Designing a minibinder against a squalene/phytoene synthase

Our target is a squalene/phytoene synthase from Bacteroidales.

Target sequence: MPNSTDKYQLYRSYCLKASRDITKKYSTSFYSATNLFPSHIRQAIHSVYGFVRIADEIVDSFHRYDQEKLLNVFVQDYYAAYESGISINPIIHSFLLTVKQYAIPDEYISWIFSFQITDRFFELPL

Starting binder sequence: SAAAIRRYARRQKIILKITITIGKHIAKPYLAALSKKSQEEQSKDIADAFVKLQQAADQEVKDLLQLADEVDANN

Here is the predicted structure of the unmutated complex.
Amino acid sequence: MPNSTDKYQLYRSYCLKASRDITKKYSTSFYSATNLFPSHIRQAIHSVYGFVRIADEIVDSFHRYDQEKLLNVFVQDYYAAYESGISINPIIHSFLLTVKQYAIPDEYISWIFSFQITDRFFELPL
Amino acid sequence: SAAAIRRYARRQKIILKITITIGKHIAKPYLAALSKKSQEEQSKDIADAFVKLQQAADQEVKDLLQLADEVDANN
Repeated sequence: MPNSTDKYQLYRSYCLKASRDITKKYSTSFYSATNLFPSHIRQAIHSVYGFVRIADEIVDSFHRYDQEKLLNVFVQDYYAAYESGISINPIIHSFLLTVKQYAIPDEYISWIFSFQITDRFFELPL
Repeated sequence: SAAAIRRYARRQKIILKITITIGKHIAKPYLAALSKKSQEEQSKDIADAFVKLQQAADQEVKDLLQLADEVDANN
């Protein structure tokens, strides 16, 4: 039987696959171009896309639901997962792995959520 | 409706822009390693991949906007 490390690695692999599958489903041409990258960069790109895409589905697609509450829960779940190290939402967990591995600055996280909360896009200075 | 497709295209463009911007941050060490010969070849491959990724993103948005125009022409 797998030990606890093996079970976590199974979950981690599932989360990465979920982000890949969302990228492929929602952005086919973009997804295909990601295959040009080494696997670790490709997986990180899928994790970012999946996170941003699901956040956008909450605000712009799930109109029959309490979208404000869903977005607030999604945001709170991300920050809770950042502190605990794990999310049971595969898309949040996949993104968390990328944030931790590459030390993504909080300004990018704020940038993602600012767009979703305000419906206004501001480019980050480079 | 054409208006709905255009809204989706605008939001997709923004999602892809955010994704590519963060992707470039993630790949920054590889893109900055042009001073080492063996890593220079890997850095150029990754830089070229981002060019093609941006082109694919732009084409996807363009295709959505073309679909919206076709819907308008049929209404």

Every structure and change in binding described here is a computational prediction, not an experimental observation.

We begin with R7→Q in the binder's first helix, and predicted binding is about the same. The arginine forms salt bridges with target D60 and D119, whereas glutamine only grazes D60. Those bridges seem dispensable, perhaps because binder R11 pairs with both aspartates too. The starting design remains our incumbent, the best so far and the basis for the next trial.

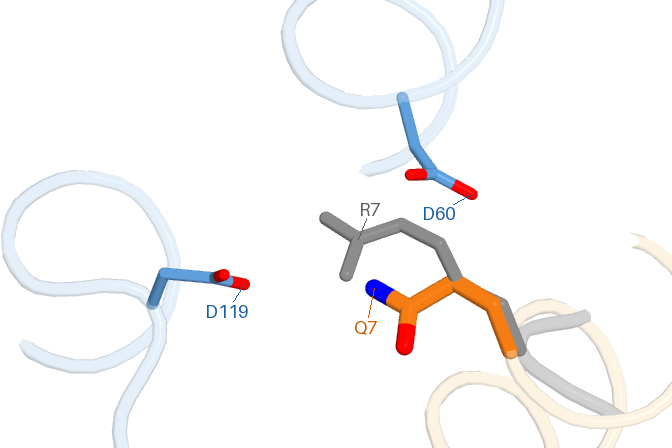
R7→Q beside target D60 and D119, with the old side chain gray, the new one orange and target residues blue. Here and below, any dashes link polar atoms that lie close in one sampled model; the description keeps to bonds found in a majority of the models.

The second trial, T21→N, also leaves expected binding level. Threonine and asparagine both rest against target W111, so either small polar side chain appears adequate beside this ring. We keep threonine.

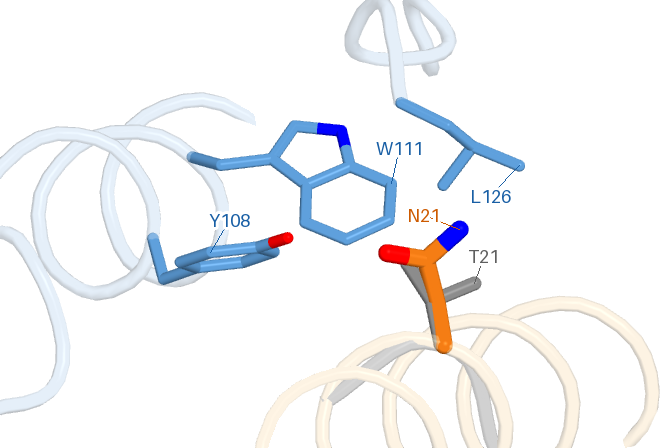
T21→N with target Y108, W111 and L126.

Next comes I15→T, which is predicted to bind about as well as the incumbent. Isoleucine lies against target Y49, V52, R53 and D56, while the smaller threonine reaches only Y49 and V52. Nearby polar contacts shift, with binder R11 trading its salt bridge to target D60 for a hydrogen bond to Q116. Isoleucine stays.

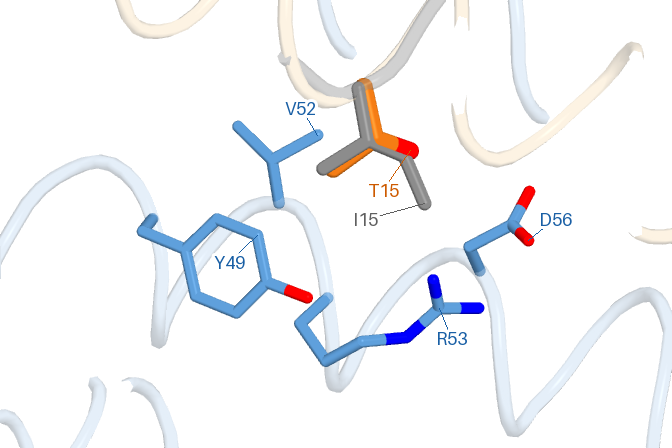
I15→T among target Y49, V52, R53 and D56.

Now we pair I15→V with L53→F in the second helix, and the result is expected to be a weaker binder. Valine keeps the same partners as isoleucine. Phenylalanine keeps leucine's partners, target F30, A33, T34 and F37, and adds I45, which binder F50 stops touching. The ring may crowd this hydrophobic patch, but we cannot separate the substitutions, and both are dropped.

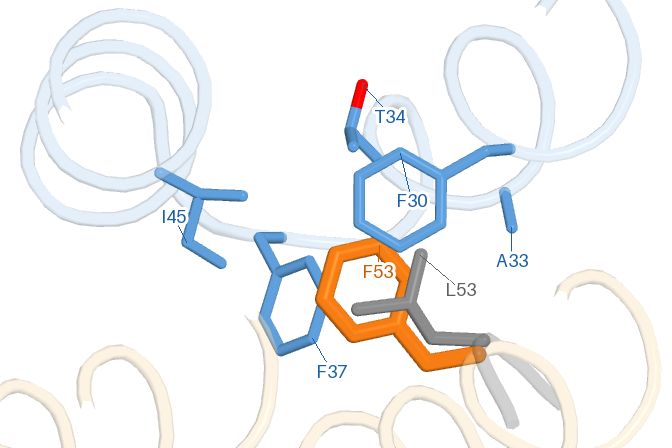
L53→F among target F30, A33, T34, F37 and I45.

With I46→E, in the second helix, the design is predicted to bind better. Isoleucine sits against target P38, whereas glutamate finds no lasting partner. Binder Y30 also loses its hydrogen bond to target H40, and some packing against target L36 and I45 disappears. These losses do not explain the gain, but the E46 design becomes the incumbent.

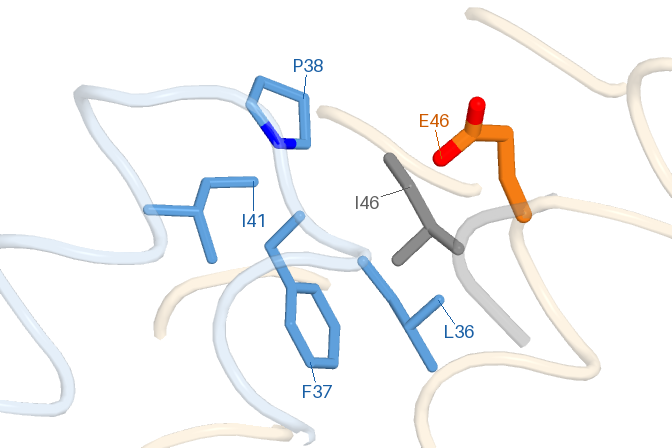
I46→E near target L36, F37, P38 and I41.

On that background, P29→E makes no clear difference to predicted binding. Proline has no stable contact, while glutamate lies against target Y102. Binder H25 gains a hydrogen bond to the backbone of target A103 and touches I104, which binder I26 releases. The rearrangement brings no net benefit here, so the incumbent keeps proline.

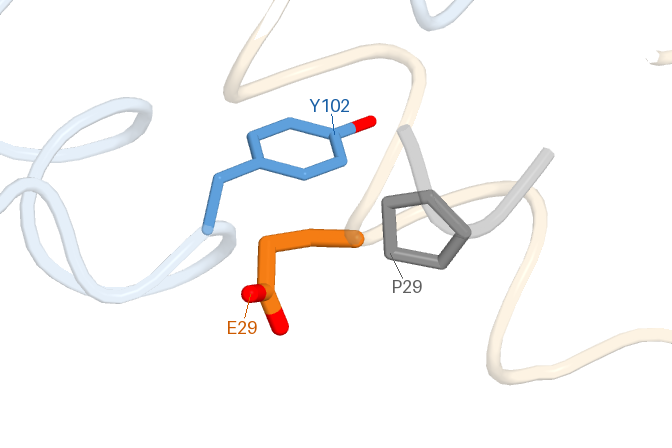
P29→E beside target Y102.

Trial seven revisits I15→T, now alongside E46, and expected binding again holds steady. Threonine retains target Y49 and V52 and gives up R53 and D56, suggesting that the hydrophobic part of this site is enough. The substitution is not carried forward.

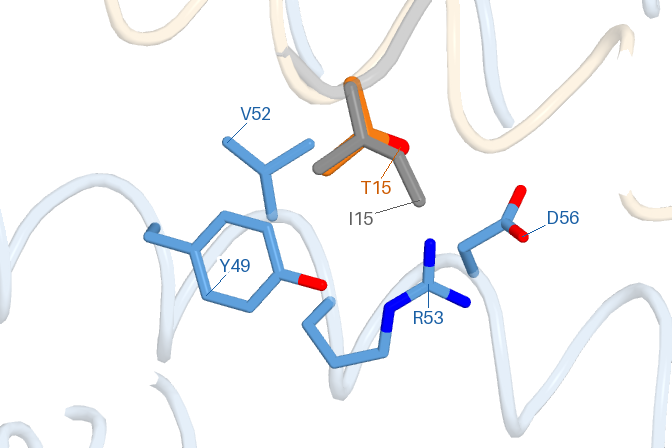
I15→T with target Y49, V52, R53 and D56.

E46→A is predicted to bind much like the incumbent. Alanine merely brushes target F37, where glutamate has no regular contact at all. The negative charge therefore seems unlikely to explain the earlier gain. E46 remains.

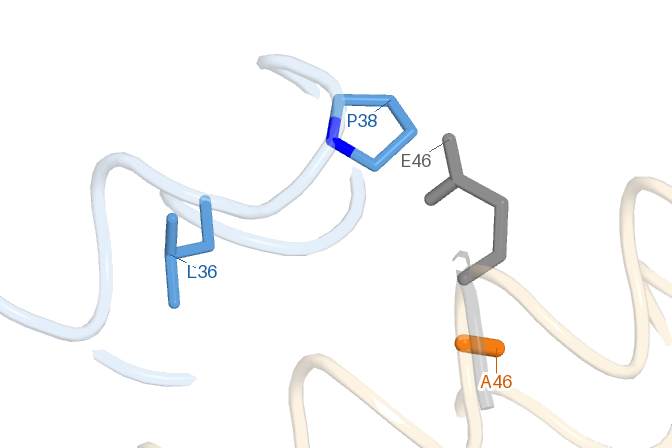
E46→A near target L36 and P38.

Combining I18→V with L53→E gives a design predicted to bind far worse. Valine holds on to target V52 and W111 but loses I112. Glutamate keeps only target F30, abandoning A33, T34 and F37. Placing a charge in a largely hydrophobic patch is a plausible cause, since it must shed water without a compensating partner, though the shorter valine may contribute. We keep neither.

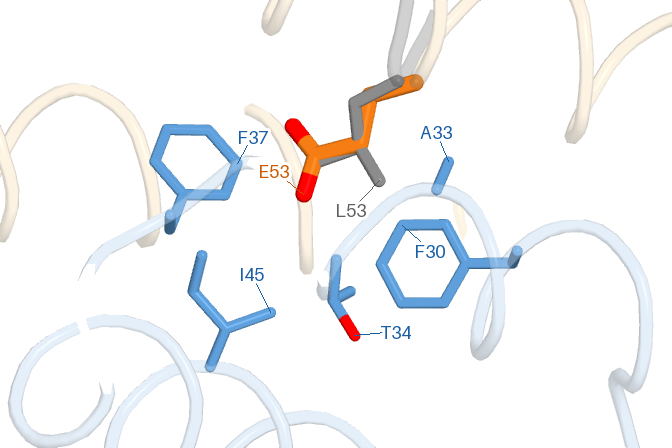
L53→E among target F30, A33, T34, F37 and I45.

In trial ten, I20→V and E46→S together leave predicted binding essentially unchanged. Valine still meets target F30, and serine, like glutamate, has no persistent partner. With the interface largely preserved, the incumbent stands.

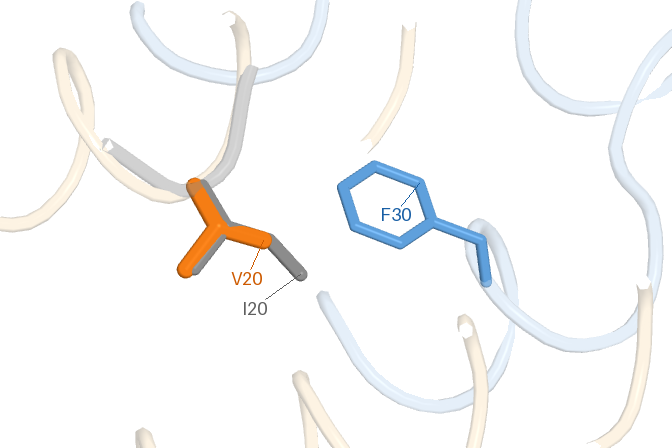
I20→V beside target F30.

A design carrying K17→Y and T19→M is expected to be a weaker binder. Tyrosine gives up lysine's salt bridge to target E123 while adding contact with W111 and F121. Methionine keeps threonine's partners, target F30, V48 and Y49, and extends to I45. Meanwhile, binder I15, I18 and I20 lose touch with target R53, V52 and F30, respectively. Extra bulk may be lifting the helix, although either substitution could be responsible. Both are set aside.

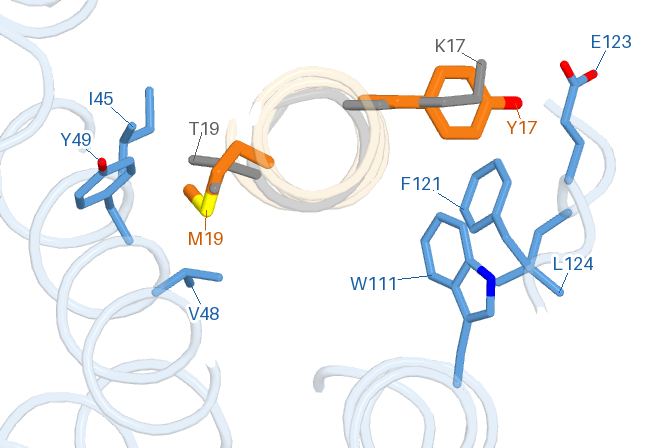
K17→Y and T19→M with target I45, V48, Y49, W111, F121 and E123.

For I20→A with E46→Y, the prediction is little change in binding. Alanine no longer reaches target F30, while tyrosine picks up P38 and binder A49 regains target L36. These changes may cancel, or each may matter little. The incumbent is retained.

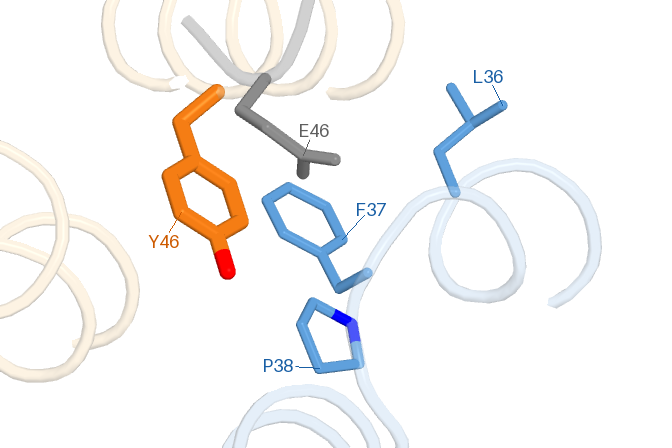
E46→Y near target L36, F37 and P38.

K17→F, on its own, is expected to bind comparably and is not adopted. Like tyrosine, phenylalanine exchanges the salt bridge with target E123 for contact with W111 and F121. A ring is thus tolerated here, which points toward methionine as the problem in trial eleven without proving it.

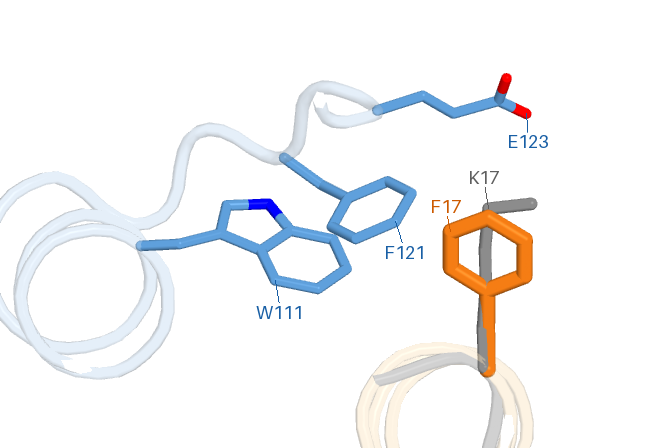
K17→F beside target W111, F121 and E123.

Trial fourteen, R10→M, has no appreciable effect on predicted binding. Neither side chain engages the target consistently in this comparison, which fits the outcome. Arginine stays.

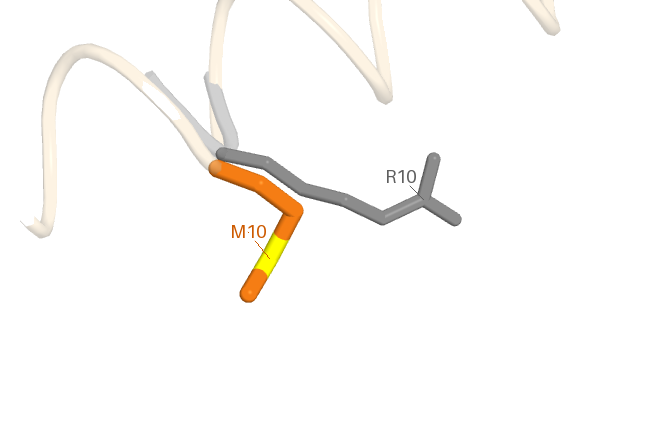
R10→M, with no target residue close enough to draw.

With A27→L, expected binding is again similar. Alanine lightly touches target I41, and leucine, despite its size, settles against nothing. The added hydrophobic surface seems to go unused, and we keep alanine.

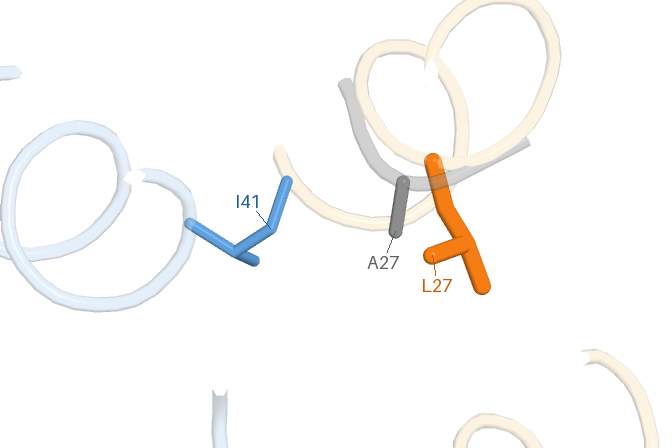
A27→L near target I41.

Now we combine P29→E with E46→I, and this design is predicted to bind far better. Where neither old residue has a stable partner, E29 meets target Y102 and the restored I46 meets P38 and I41. Binder H25 gains a hydrogen bond to the backbone of target A103, and binder T21 reaches target Y108. This becomes the incumbent.

Recall that P29→E is neutral alongside E46, and that glutamate beats isoleucine at position 46 alongside P29. The positions appear to depend on each other. Proline disrupts helical hydrogen bonding, so replacing it may let the first helix settle in a way that suits I46, but that is an inference.

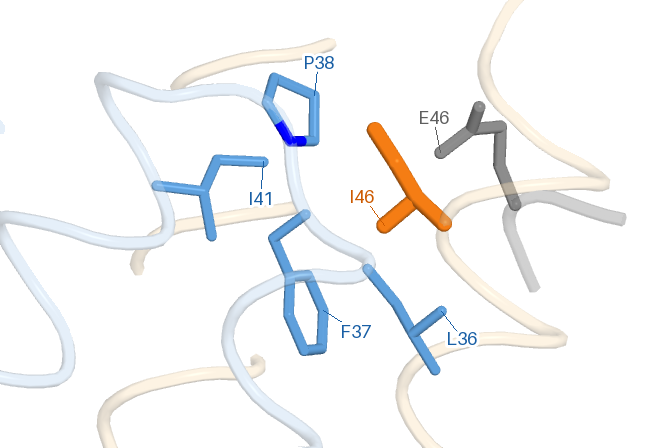
E46→I among target L36, F37, P38 and I41.

Against the new incumbent, T19→I is predicted to bind about equally well. Isoleucine keeps target F30, V48 and Y49 and adds V52, but binder Q12 loses its hydrogen bond to the backbone of target Y26, and binder Y8 leaves target R53. Gains and losses may balance, and threonine stays.

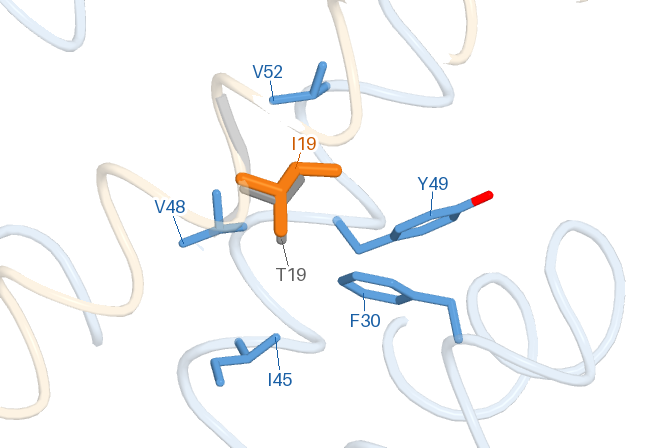
T19→I among target F30, I45, V48, Y49 and V52.

H25→E likewise leaves expected binding about where it is. Histidine hydrogen-bonds to the backbone of target Y102 and A103 and nestles against I104, P105 and Y108. Glutamate touches only Y108, where a new hydrogen bond may compensate. Histidine is retained, though its contacts seem replaceable.

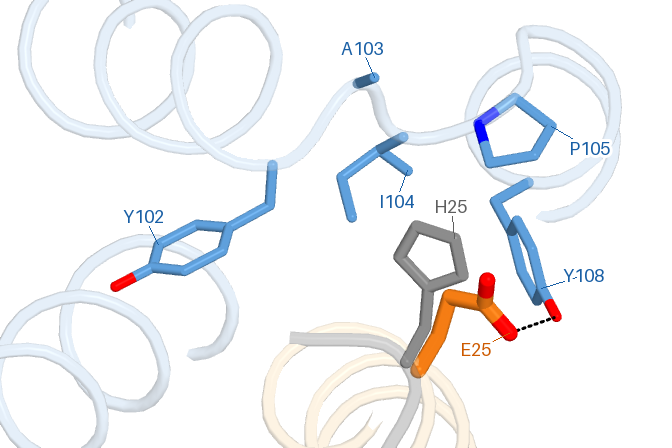
H25→E with target Y102, A103, I104, P105 and Y108.

Together, I14→T and L16→F yield no clear change in predicted binding. Threonine still touches target F115, and phenylalanine adds S27 to leucine's partners, F30 and Y49. Binder Q12 and E60 lose hydrogen bonds to target S27 and the S29 backbone, respectively, possibly offsetting the extra packing. Neither substitution is kept.

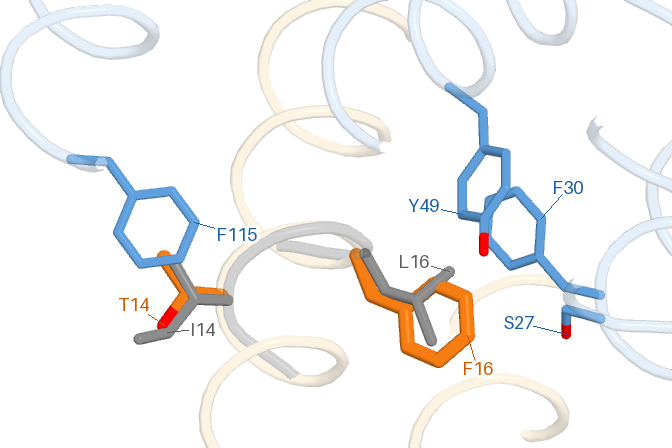
I14→T and L16→F with target S27, F30, Y49 and F115.

The best design overall comes from trial sixteen: SAAAIRRYARRQKIILKITITIGKHIAKEYLAALSKKSQEEQSKDIADAFVKLQQAADQEVKDLLQLADEVDANN

Because position 46 returns to isoleucine, it differs from the start only by P29→E, yet it is expected to be a much stronger binder.

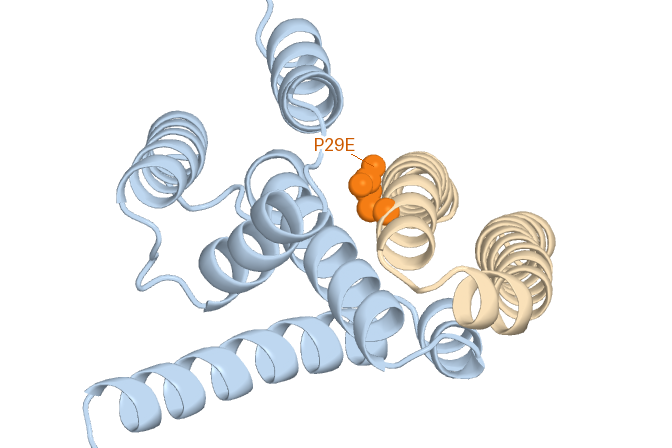
The final complex, with the target pale blue, the binder pale orange and the P29→E side chain as orange spheres.

So what does this target want? The predictions favor a largely hydrophobic face on the first helix, with binder I15, L16, I18, T19, I22 and I26 covering target F30, V48, Y49, V52, Y102, Y108 and W111. From the second helix, binder I46, F50 and L53 cover the stretch from target F30 to I41. Polar contacts border this core: binder R11 pairs with target D56, D60 and D119, while binder Q12 and E60 form hydrogen bonds around target S27. Several of these positions are never varied, so their importance is inferred from structure alone.

The clearest modelled preference is for glutamate over proline at binder position 29 when position 46 is isoleucine. The predictions also favor keeping leucine at 53 and a compact, branched side chain at 19, while positions 7, 10, 21, 25 and 27 tolerate the replacements tried. They argue against a charge or an aromatic ring at 53 and a long side chain at 19, with the caution that each of those warnings comes from paired substitutions.